Substitutions in a minibinder against a DUF5675 domain-containing protein

The target is a DUF5675 domain-containing protein from Gammaproteobacteria.

Target sequence: MKQEPFLKLITKNIPSVGTFGELFVGGFKQAVSVEREWQDNEKNISCVPAGRYKLIPHYSEKFGHVYALDNEALGVTPFGPSQRTLIYIHSANFPHELQGCIAFGETYHPFEWGVSDSKLATNKIYDLIKEQNIDEIEIIRY

Starting minibinder sequence: MTKEEKRELYRKLYEEIKEIAEEDGVEFPPFPGPNDPSLESFEREARRALIQFLDYFSKKHRRIR

Folding the sequences together gives this model.
Amino acid sequence: MKQEPFLKLITKNIPSVGTFGELFVGGFKQAVSVEREWQDNEKNISCVPAGRYKLIPHYSEKFGHVYALDNEALGVTPFGPSQRTLIYIHSANFPHELQGCIAFGETYHPFEWGVSDSKLATNKIYDLIKEQNIDEIEIIRY
Amino acid sequence: MTKEEKRELYRKLYEEIKEIAEEDGVEFPPFPGPNDPSLESFEREARRALIQFLDYFSKKHRRIR
């Protein structure tokens, strides 16, 4: 089986704080990440389950052109019906700015639980997805 | 959450990370002792441990062409 380029996101959930991680393509770190903490896949308060998700190009009035996560078996689809809908990769620096979406950063925030320069980092990841025809993210949670 | 509850959260995070990493033979620097009153010290060392953990285990799970 040939390996295809895909995003690999390795995370650690921190109860009462958030979920933080590092994003890789082909063994090379591309960004750090921030999400909500795990709360049983509950809408608006939890990150999504670990697993492999298709990345679907999507337009959001709030965030512009983004990518939505899609894995029906895990209950996450762009438009439903499913436990989670409208879960995107979009920019944000802190867990409270997210409702279950995933944000990337250039570095971990120096003073708080979060990331820095999320707009820059997330836009670079959007470009990488397009340039390398990436269509999948694998999320691993510790 | 109180200051003391946060210190305990960070100590528990460190201990969990250390236990997982030591099963693979990776050693972590010591965590601040129970007599260190500083929440900032506990948070800083917990964040440092998390970063080291993610760097190590992300390489273990990566795929390459």

Nothing here is measured experimentally; structures and binding effects alike are computational predictions.

The first trial gives the binder glutamate in place of His61 and leucine in place of Arg62, and predicted binding is stronger. Both lie in the second helix. Glu61 keeps the histidine's hydrogen bonds to target Lys8 and Tyr142, the former through the backbone, and still rests against target Ile10, Ile140 and Tyr142. Leu62 retains contact with target Gly27 and adds Phe24, whose ring is a natural partner for a nonpolar side chain. Elsewhere, binder Ala46 meets target Trp113, while binder Asp55 loses its salt bridge to target Lys29. Neither substitution can be credited alone, and both are carried forward.

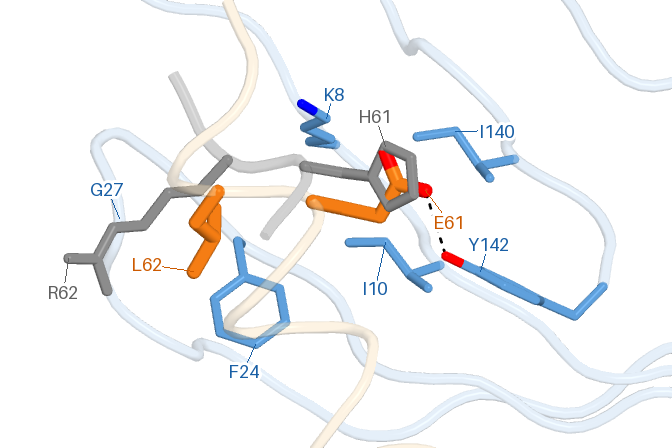
Glutamate in place of binder His61 and leucine in place of Arg62, with old side chains gray, new ones orange, and target residues including Lys8, Phe24 and Tyr142 blue. These views use one predicted model apiece and draw its polar contacts as dashes; only those that persist from model to model count as bonds in the text.

With valine in place of Leu54, in the binder's second helix, the design ranks lower. Leucine lies across target Thr11, Phe20, Gly21 and Glu22, whereas valine reaches only Glu22. The shorter side chain covers less of these strands, which seems to matter in this version of the binder. Leu54 stays.

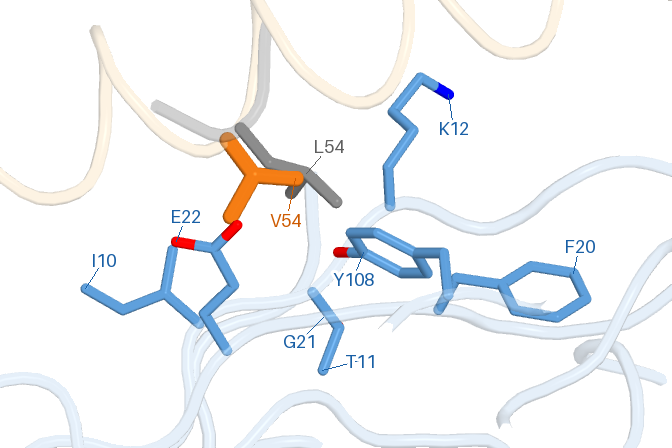
Valine in place of binder Leu54, beside target Thr11, Phe20, Gly21 and Glu22.

The third trial, isoleucine in place of Arg47 in the same helix, comes out far behind in the prediction. Arginine hydrogen-bonds to the backbone of target Pro110 and Phe111 and lies against Phe111 and Trp113. Isoleucine touches target Tyr108 and Trp113, but its side chain cannot donate hydrogen bonds, and the bond from binder Tyr10 to target Trp113 also disappears. This target loop apparently needs more than nonpolar contact, and arginine is retained.

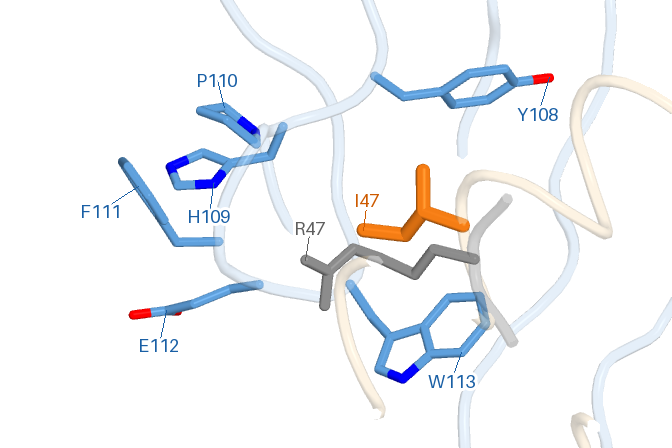
Isoleucine in place of binder Arg47, beside the target loop from Tyr108 to Trp113.

Glutamine in place of Ser58, also in the second helix, is computed to be strongly unfavorable. Both residues touch target Phe24, but nearby packing shifts: binder Arg47 loses target Phe111, binder Leu50 loses target Ile14, and binder Leu54 trades target Phe20 for Ile10. A larger side chain here may disturb how the helix sits. Serine remains.

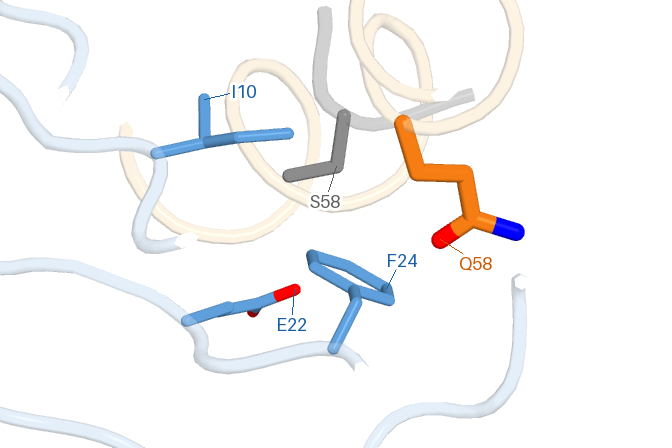
Glutamine in place of binder Ser58, with target Ile10, Glu22 and Phe24.

The fifth trial combines aspartate in place of binder Glu16 with lysine in place of Leu62, and predicted binding is weaker. Asp16, in the first helix, preserves the salt bridge to target Lys12. Lys62 still touches target Phe24 and Gly27 and adds a hydrogen bond to the Gly27 backbone. These contacts do not explain the decline, and neither substitution is kept.

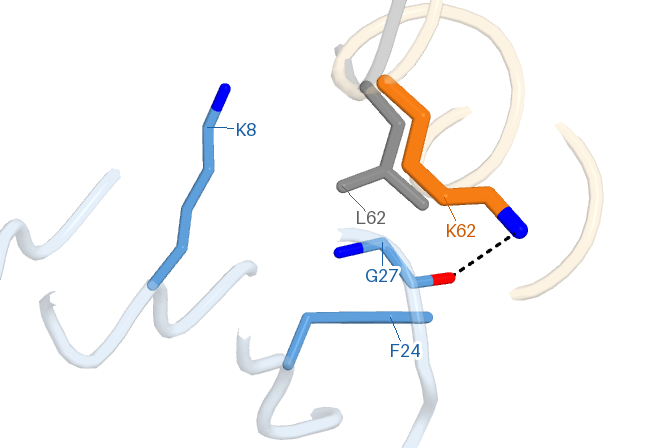
Lysine in place of binder Leu62, with target Lys8, Phe24 and Gly27.

Next the binder receives threonine in place of Met1, tyrosine in place of both Phe53 and Leu54, and lysine in place of Asp55. It ranks far lower. Beforehand, Met1 grazes target Ser16, Phe53 lies against target Lys12 and Tyr142, Leu54 covers the strands around target Gly21, and Asp55 sits near the like charge of target Glu22. The variant cannot be placed reliably on the target, so its contacts are unknown. Crowding by the tyrosines is only one possible cause, and the whole set is dropped.

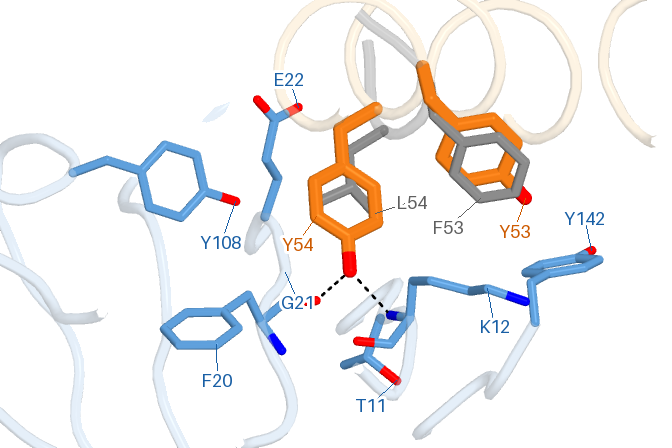
Tyrosine in place of binder Phe53 and Leu54, with target Lys12, Phe20, Gly21 and Tyr142.

Lysine in place of binder Ser58 makes predicted binding much weaker. Serine sits against target Phe24, while the lysine variant yields no dependable model of the complex. Together with the glutamine result, this suggests that there is little room for a long side chain, even one whose charge could complement target Glu22. Ser58 stays.

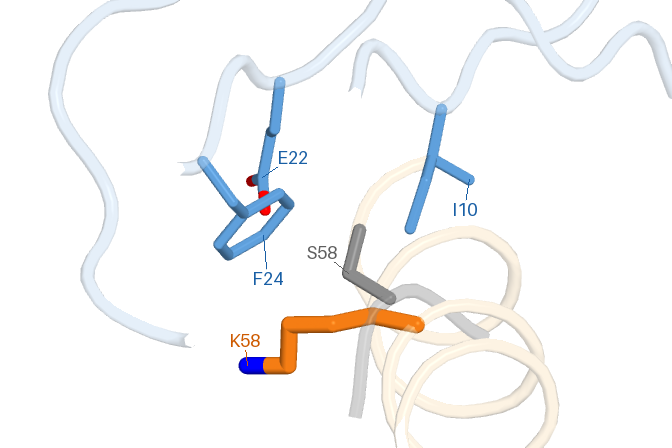
Lysine in place of binder Ser58, with target Ile10, Glu22 and Phe24.

The eighth trial puts methionine in place of Ile17 in the binder's first helix and comes out ahead in the prediction. Isoleucine has no persistent contact with the target, and methionine only brushes target Lys12, while binder Arg47 gains contact with target Glu112. The flexible, unbranched side chain may let the helices settle differently, though the evidence is thin. Met17 joins the best design so far.

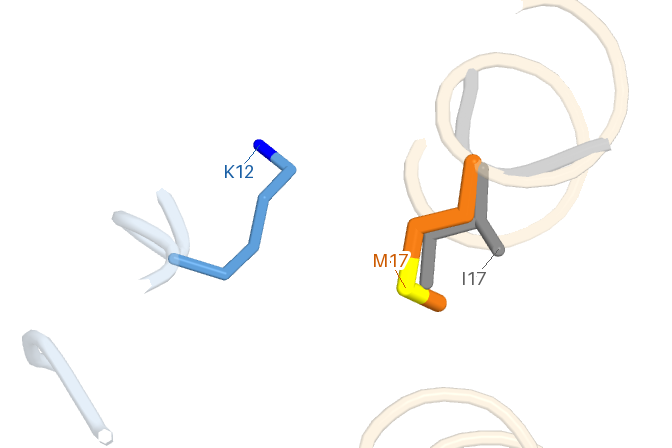
Methionine in place of binder Ile17, near target Lys12.

Leucine in place of binder Ala46, together with valine in place of Leu54, is computed to be highly unfavorable. In the best design so far, Ala46 touches target Trp113 and Leu54 spans target Ile10, Thr11, Gly21 and Glu22. The variant has no trustworthy bound arrangement, so added bulk at one site cannot be separated from lost reach at the other. Both substitutions are discarded.

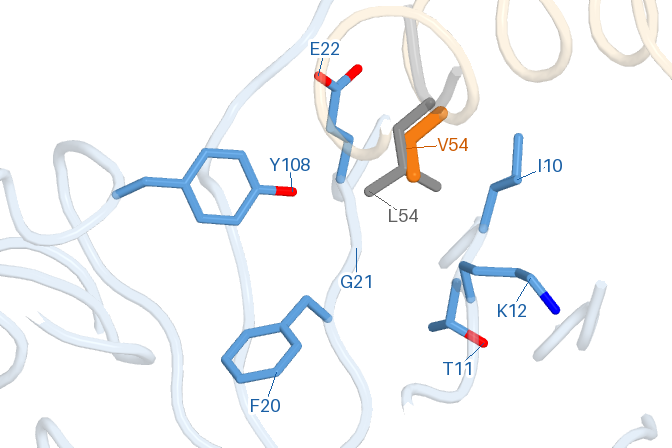
Valine in place of binder Leu54, with target Ile10, Thr11, Gly21 and Glu22.

Valine in place of Phe42, in the binder's second helix, leaves the ranking about the same. Neither residue makes lasting contact with the target, which is consistent with tolerance of the smaller side chain. Phe42 is retained.

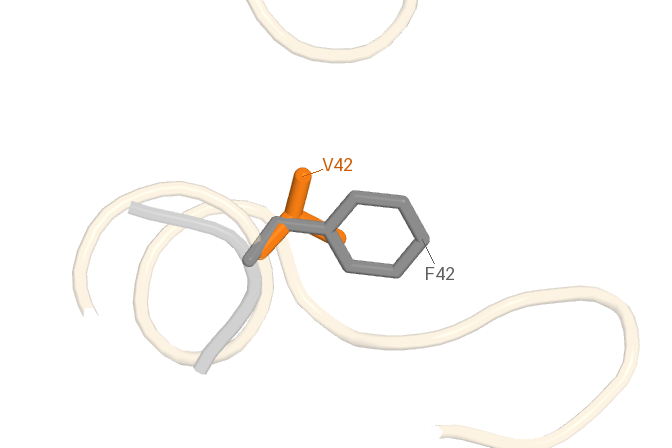
Valine in place of binder Phe42, with no target residue close enough to be drawn.

In the eleventh trial, methionine in place of binder Leu54 ranks lower. It touches the same target residues as leucine, namely Ile10, Thr11, Gly21 and Glu22. Binder Ser58 gains a hydrogen bond to target Glu22, but binder Arg47 loses its bond to the backbone of target Pro110. The different shape may shift the helix at the expense of its hold on the loop, and leucine stays.

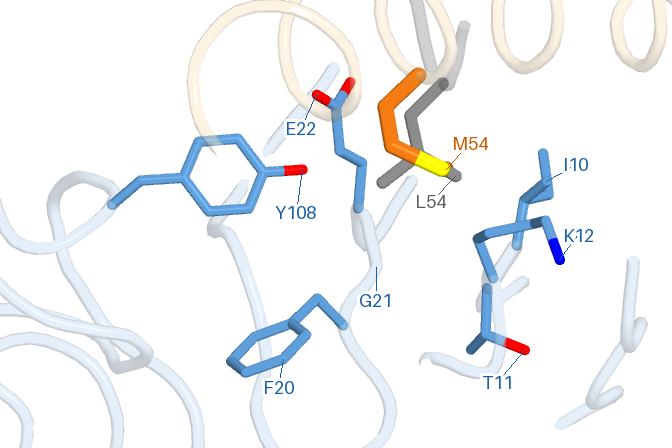
Methionine in place of binder Leu54, with target Ile10, Thr11, Gly21 and Glu22.

With glutamine in place of binder Arg47, predicted binding is weaker. Glutamine keeps contact with target Trp113 but gives up Phe111, Glu112 and the hydrogen bond to the Pro110 backbone. Although it can donate hydrogen bonds, it is shorter and uncharged. Read alongside the isoleucine result, this suggests that the loop favors arginine's combination of reach and hydrogen bonding. Arg47 is kept.

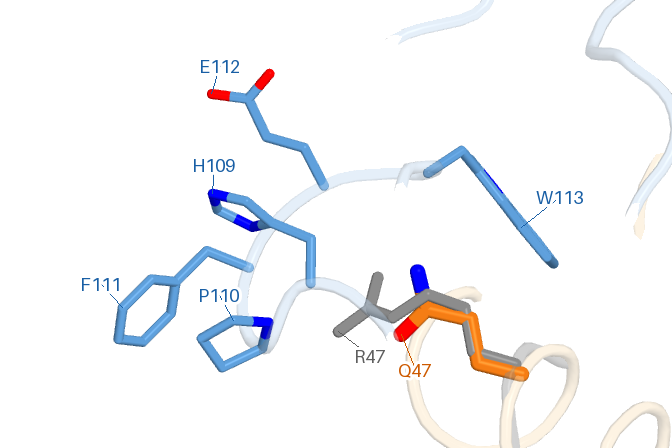
Glutamine in place of binder Arg47, with target Pro110, Phe111, Glu112 and Trp113.

The thirteenth trial introduces alanine in place of both Glu19 and Ile51, serine in place of Asp55, and methionine in place of Phe57. The binder ranks higher. Position 19 has no stable target contact before or after, while Ala51 and Met57 preserve contact with target Tyr108 and Tyr142, respectively. Ser55, like the aspartate, only skims target Glu22, and binder Ser58 gains a hydrogen bond to that glutamate. Removing a negative charge beside it may help, but no substitution is tested separately. All four are carried forward.

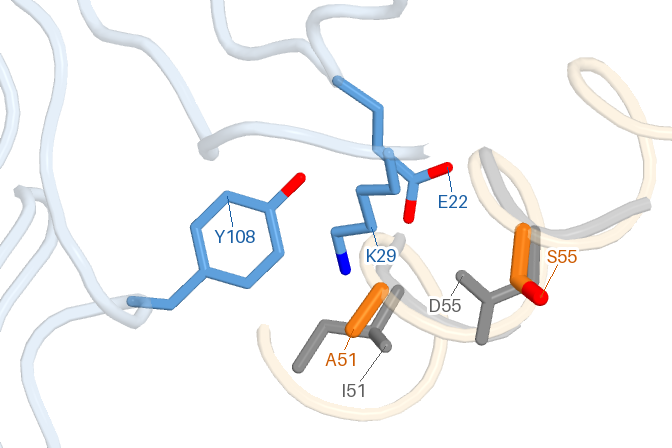
Alanine in place of binder Ile51 and serine in place of Asp55, with target Glu22, Lys29 and Tyr108.

Leucine in place of Pro37, in a binder loop, is computed to be favorable. Neither residue engages the target consistently, so the contacts offer no explanation. Releasing proline's constraint on the backbone could act indirectly. Leu37 enters the best design so far.

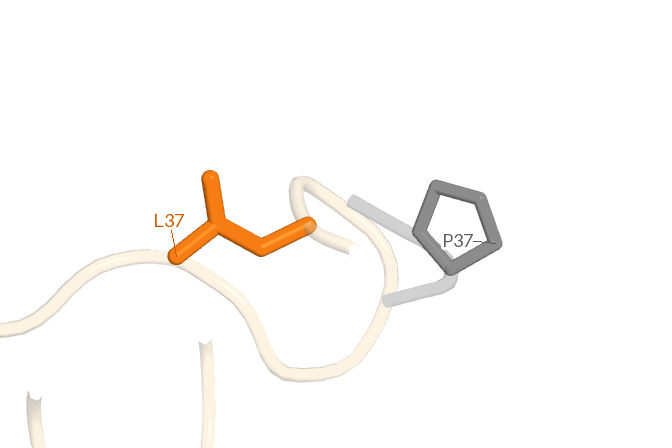
Leucine in place of binder Pro37, with the old binder laid onto the new pose and no target residue near enough to be drawn.

The fifteenth trial puts valine in place of Leu54 in this updated binder, and predicted binding is essentially unchanged. Valine keeps target Gly21 and Glu22 but loses Thr11, Lys12 and Phe20, and binder Glu43 no longer rests against target Trp113. Since the same substitution is unfavorable in the second trial, the cost of reduced coverage seems to depend on the surrounding sequence. Leu54 remains.

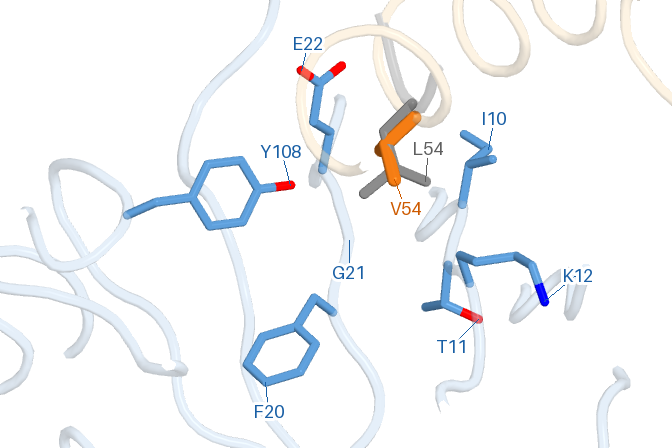
Valine in place of binder Leu54, with target Thr11, Lys12, Phe20, Gly21 and Glu22.

When leucine in place of binder Ala46 again accompanies valine in place of Leu54, the design comes out behind in the prediction. Val54 reaches only target Gly21 and Glu22. Leu46 touches target Trp113 as alanine does, but binder Tyr10 loses both its hydrogen bond and its packing with that ring, and binder Arg47 loses its bond to target Pro110. New contacts, including a hydrogen bond from binder Glu43 to target Trp113, do not compensate. Because valine alone is neutral in this background, the likely cause is Leu46 crowding the groups around the tryptophan, at least in this pairing. Neither substitution is kept.

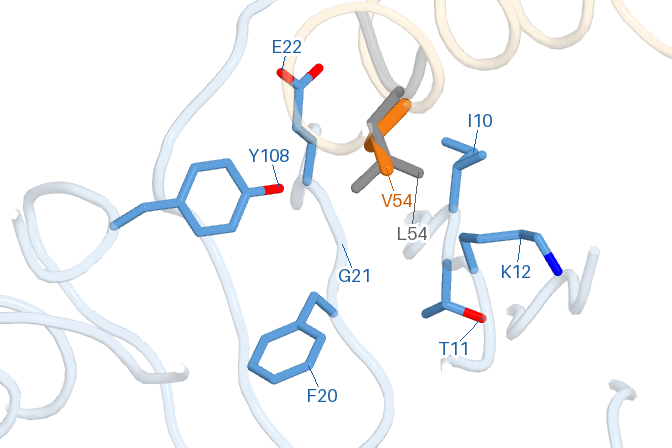
Valine in place of binder Leu54, near target Phe20, Gly21 and Glu22.

Leucine in place of Phe28 and glutamine in place of Arg65, both in loop regions of the binder, give stronger predicted binding. Neither position holds a steady contact with the target before or after. Elsewhere, binder Ile20 gains contact with target Tyr142 and binder Leu54 with target Ile10, suggesting an indirect improvement in packing that cannot be assigned to either substitution. Both are carried forward.

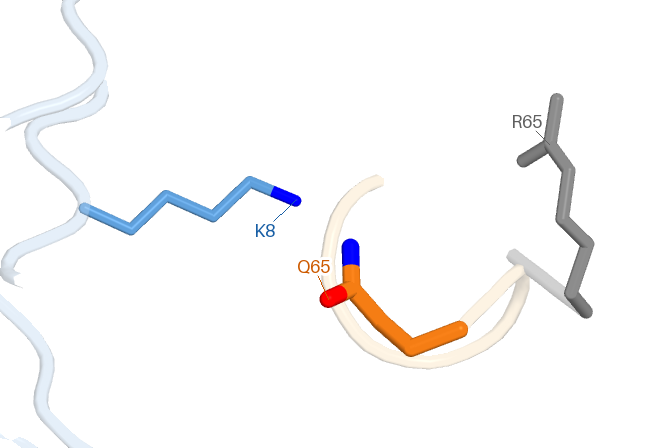
Glutamine in place of binder Arg65, with target Lys8.

The eighteenth trial pairs threonine in place of binder Leu13 with valine in place of Leu54, and it ranks lower. Thr13, in the first helix, still touches target Ile14 but offers less nonpolar surface. Val54 keeps target Gly21 and Glu22 while losing Ile10 and Thr11. Binder Leu9, Met17 and Leu50 gain contacts with target Pro15, Lys12 and Tyr108, respectively, without offsetting the change. Either shortened side chain could be responsible, and both leucines stay.

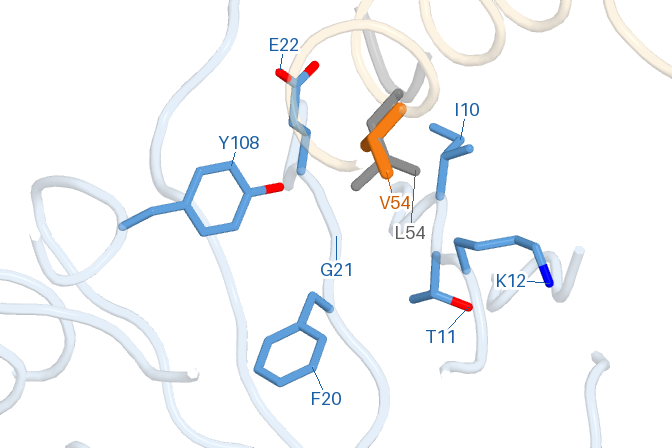
Valine in place of binder Leu54, beside target Ile10, Thr11, Gly21 and Glu22.

The best design overall is that of the seventeenth trial, which ranks far above the starting design and has a confidently predicted interface. It differs from the start in carrying Met17, Ala19, Leu28, Leu37, Ala51, Ser55, Met57, Glu61, Leu62 and Gln65.

Final sequence: MTKEEKRELYRKLYEEMKAIAEEDGVELPPFPGPNDLSLESFEREARRALAQFLSYMSKKELRIQ

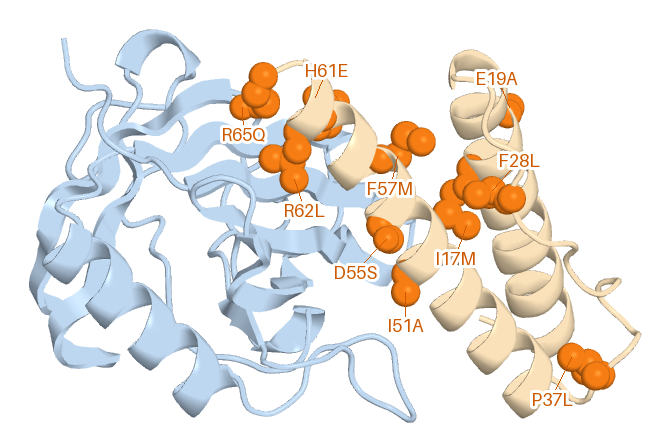
The whole final complex, with the target pale blue, the binder pale orange, and side chains that differ from the start as orange spheres.

The predictions favor a binder that covers the target's strands with mostly nonpolar side chains while hydrogen-bonding to the loop around target Trp113. At that loop, they favor arginine at binder position 47 to reach the backbone, with binder Tyr10, Glu43 and a small Ala46 around the tryptophan. On the strands, binder Leu13, Leu50, Phe53 and Leu54 supply the central packing, and binder Glu16 pairs with target Lys12. Binder Ile20, Met57 and Glu61 gather at target Tyr142, binder Leu62 meets target Phe24, and a small Ser58 hydrogen-bonds to target Glu22. Support for binder Ala51, Ser55, Met57, Glu61 and Leu62 comes only from combined substitutions.

The predictions disfavor long side chains at binder position 58, shorter uncharged ones at 47, and probably added bulk at 46. No replacement tried at 54 improves on leucine, although valine is tolerated in one background. Positions with little or no target contact, such as binder 17 and 37, also deserve attention, since substitutions there can strengthen predicted binding.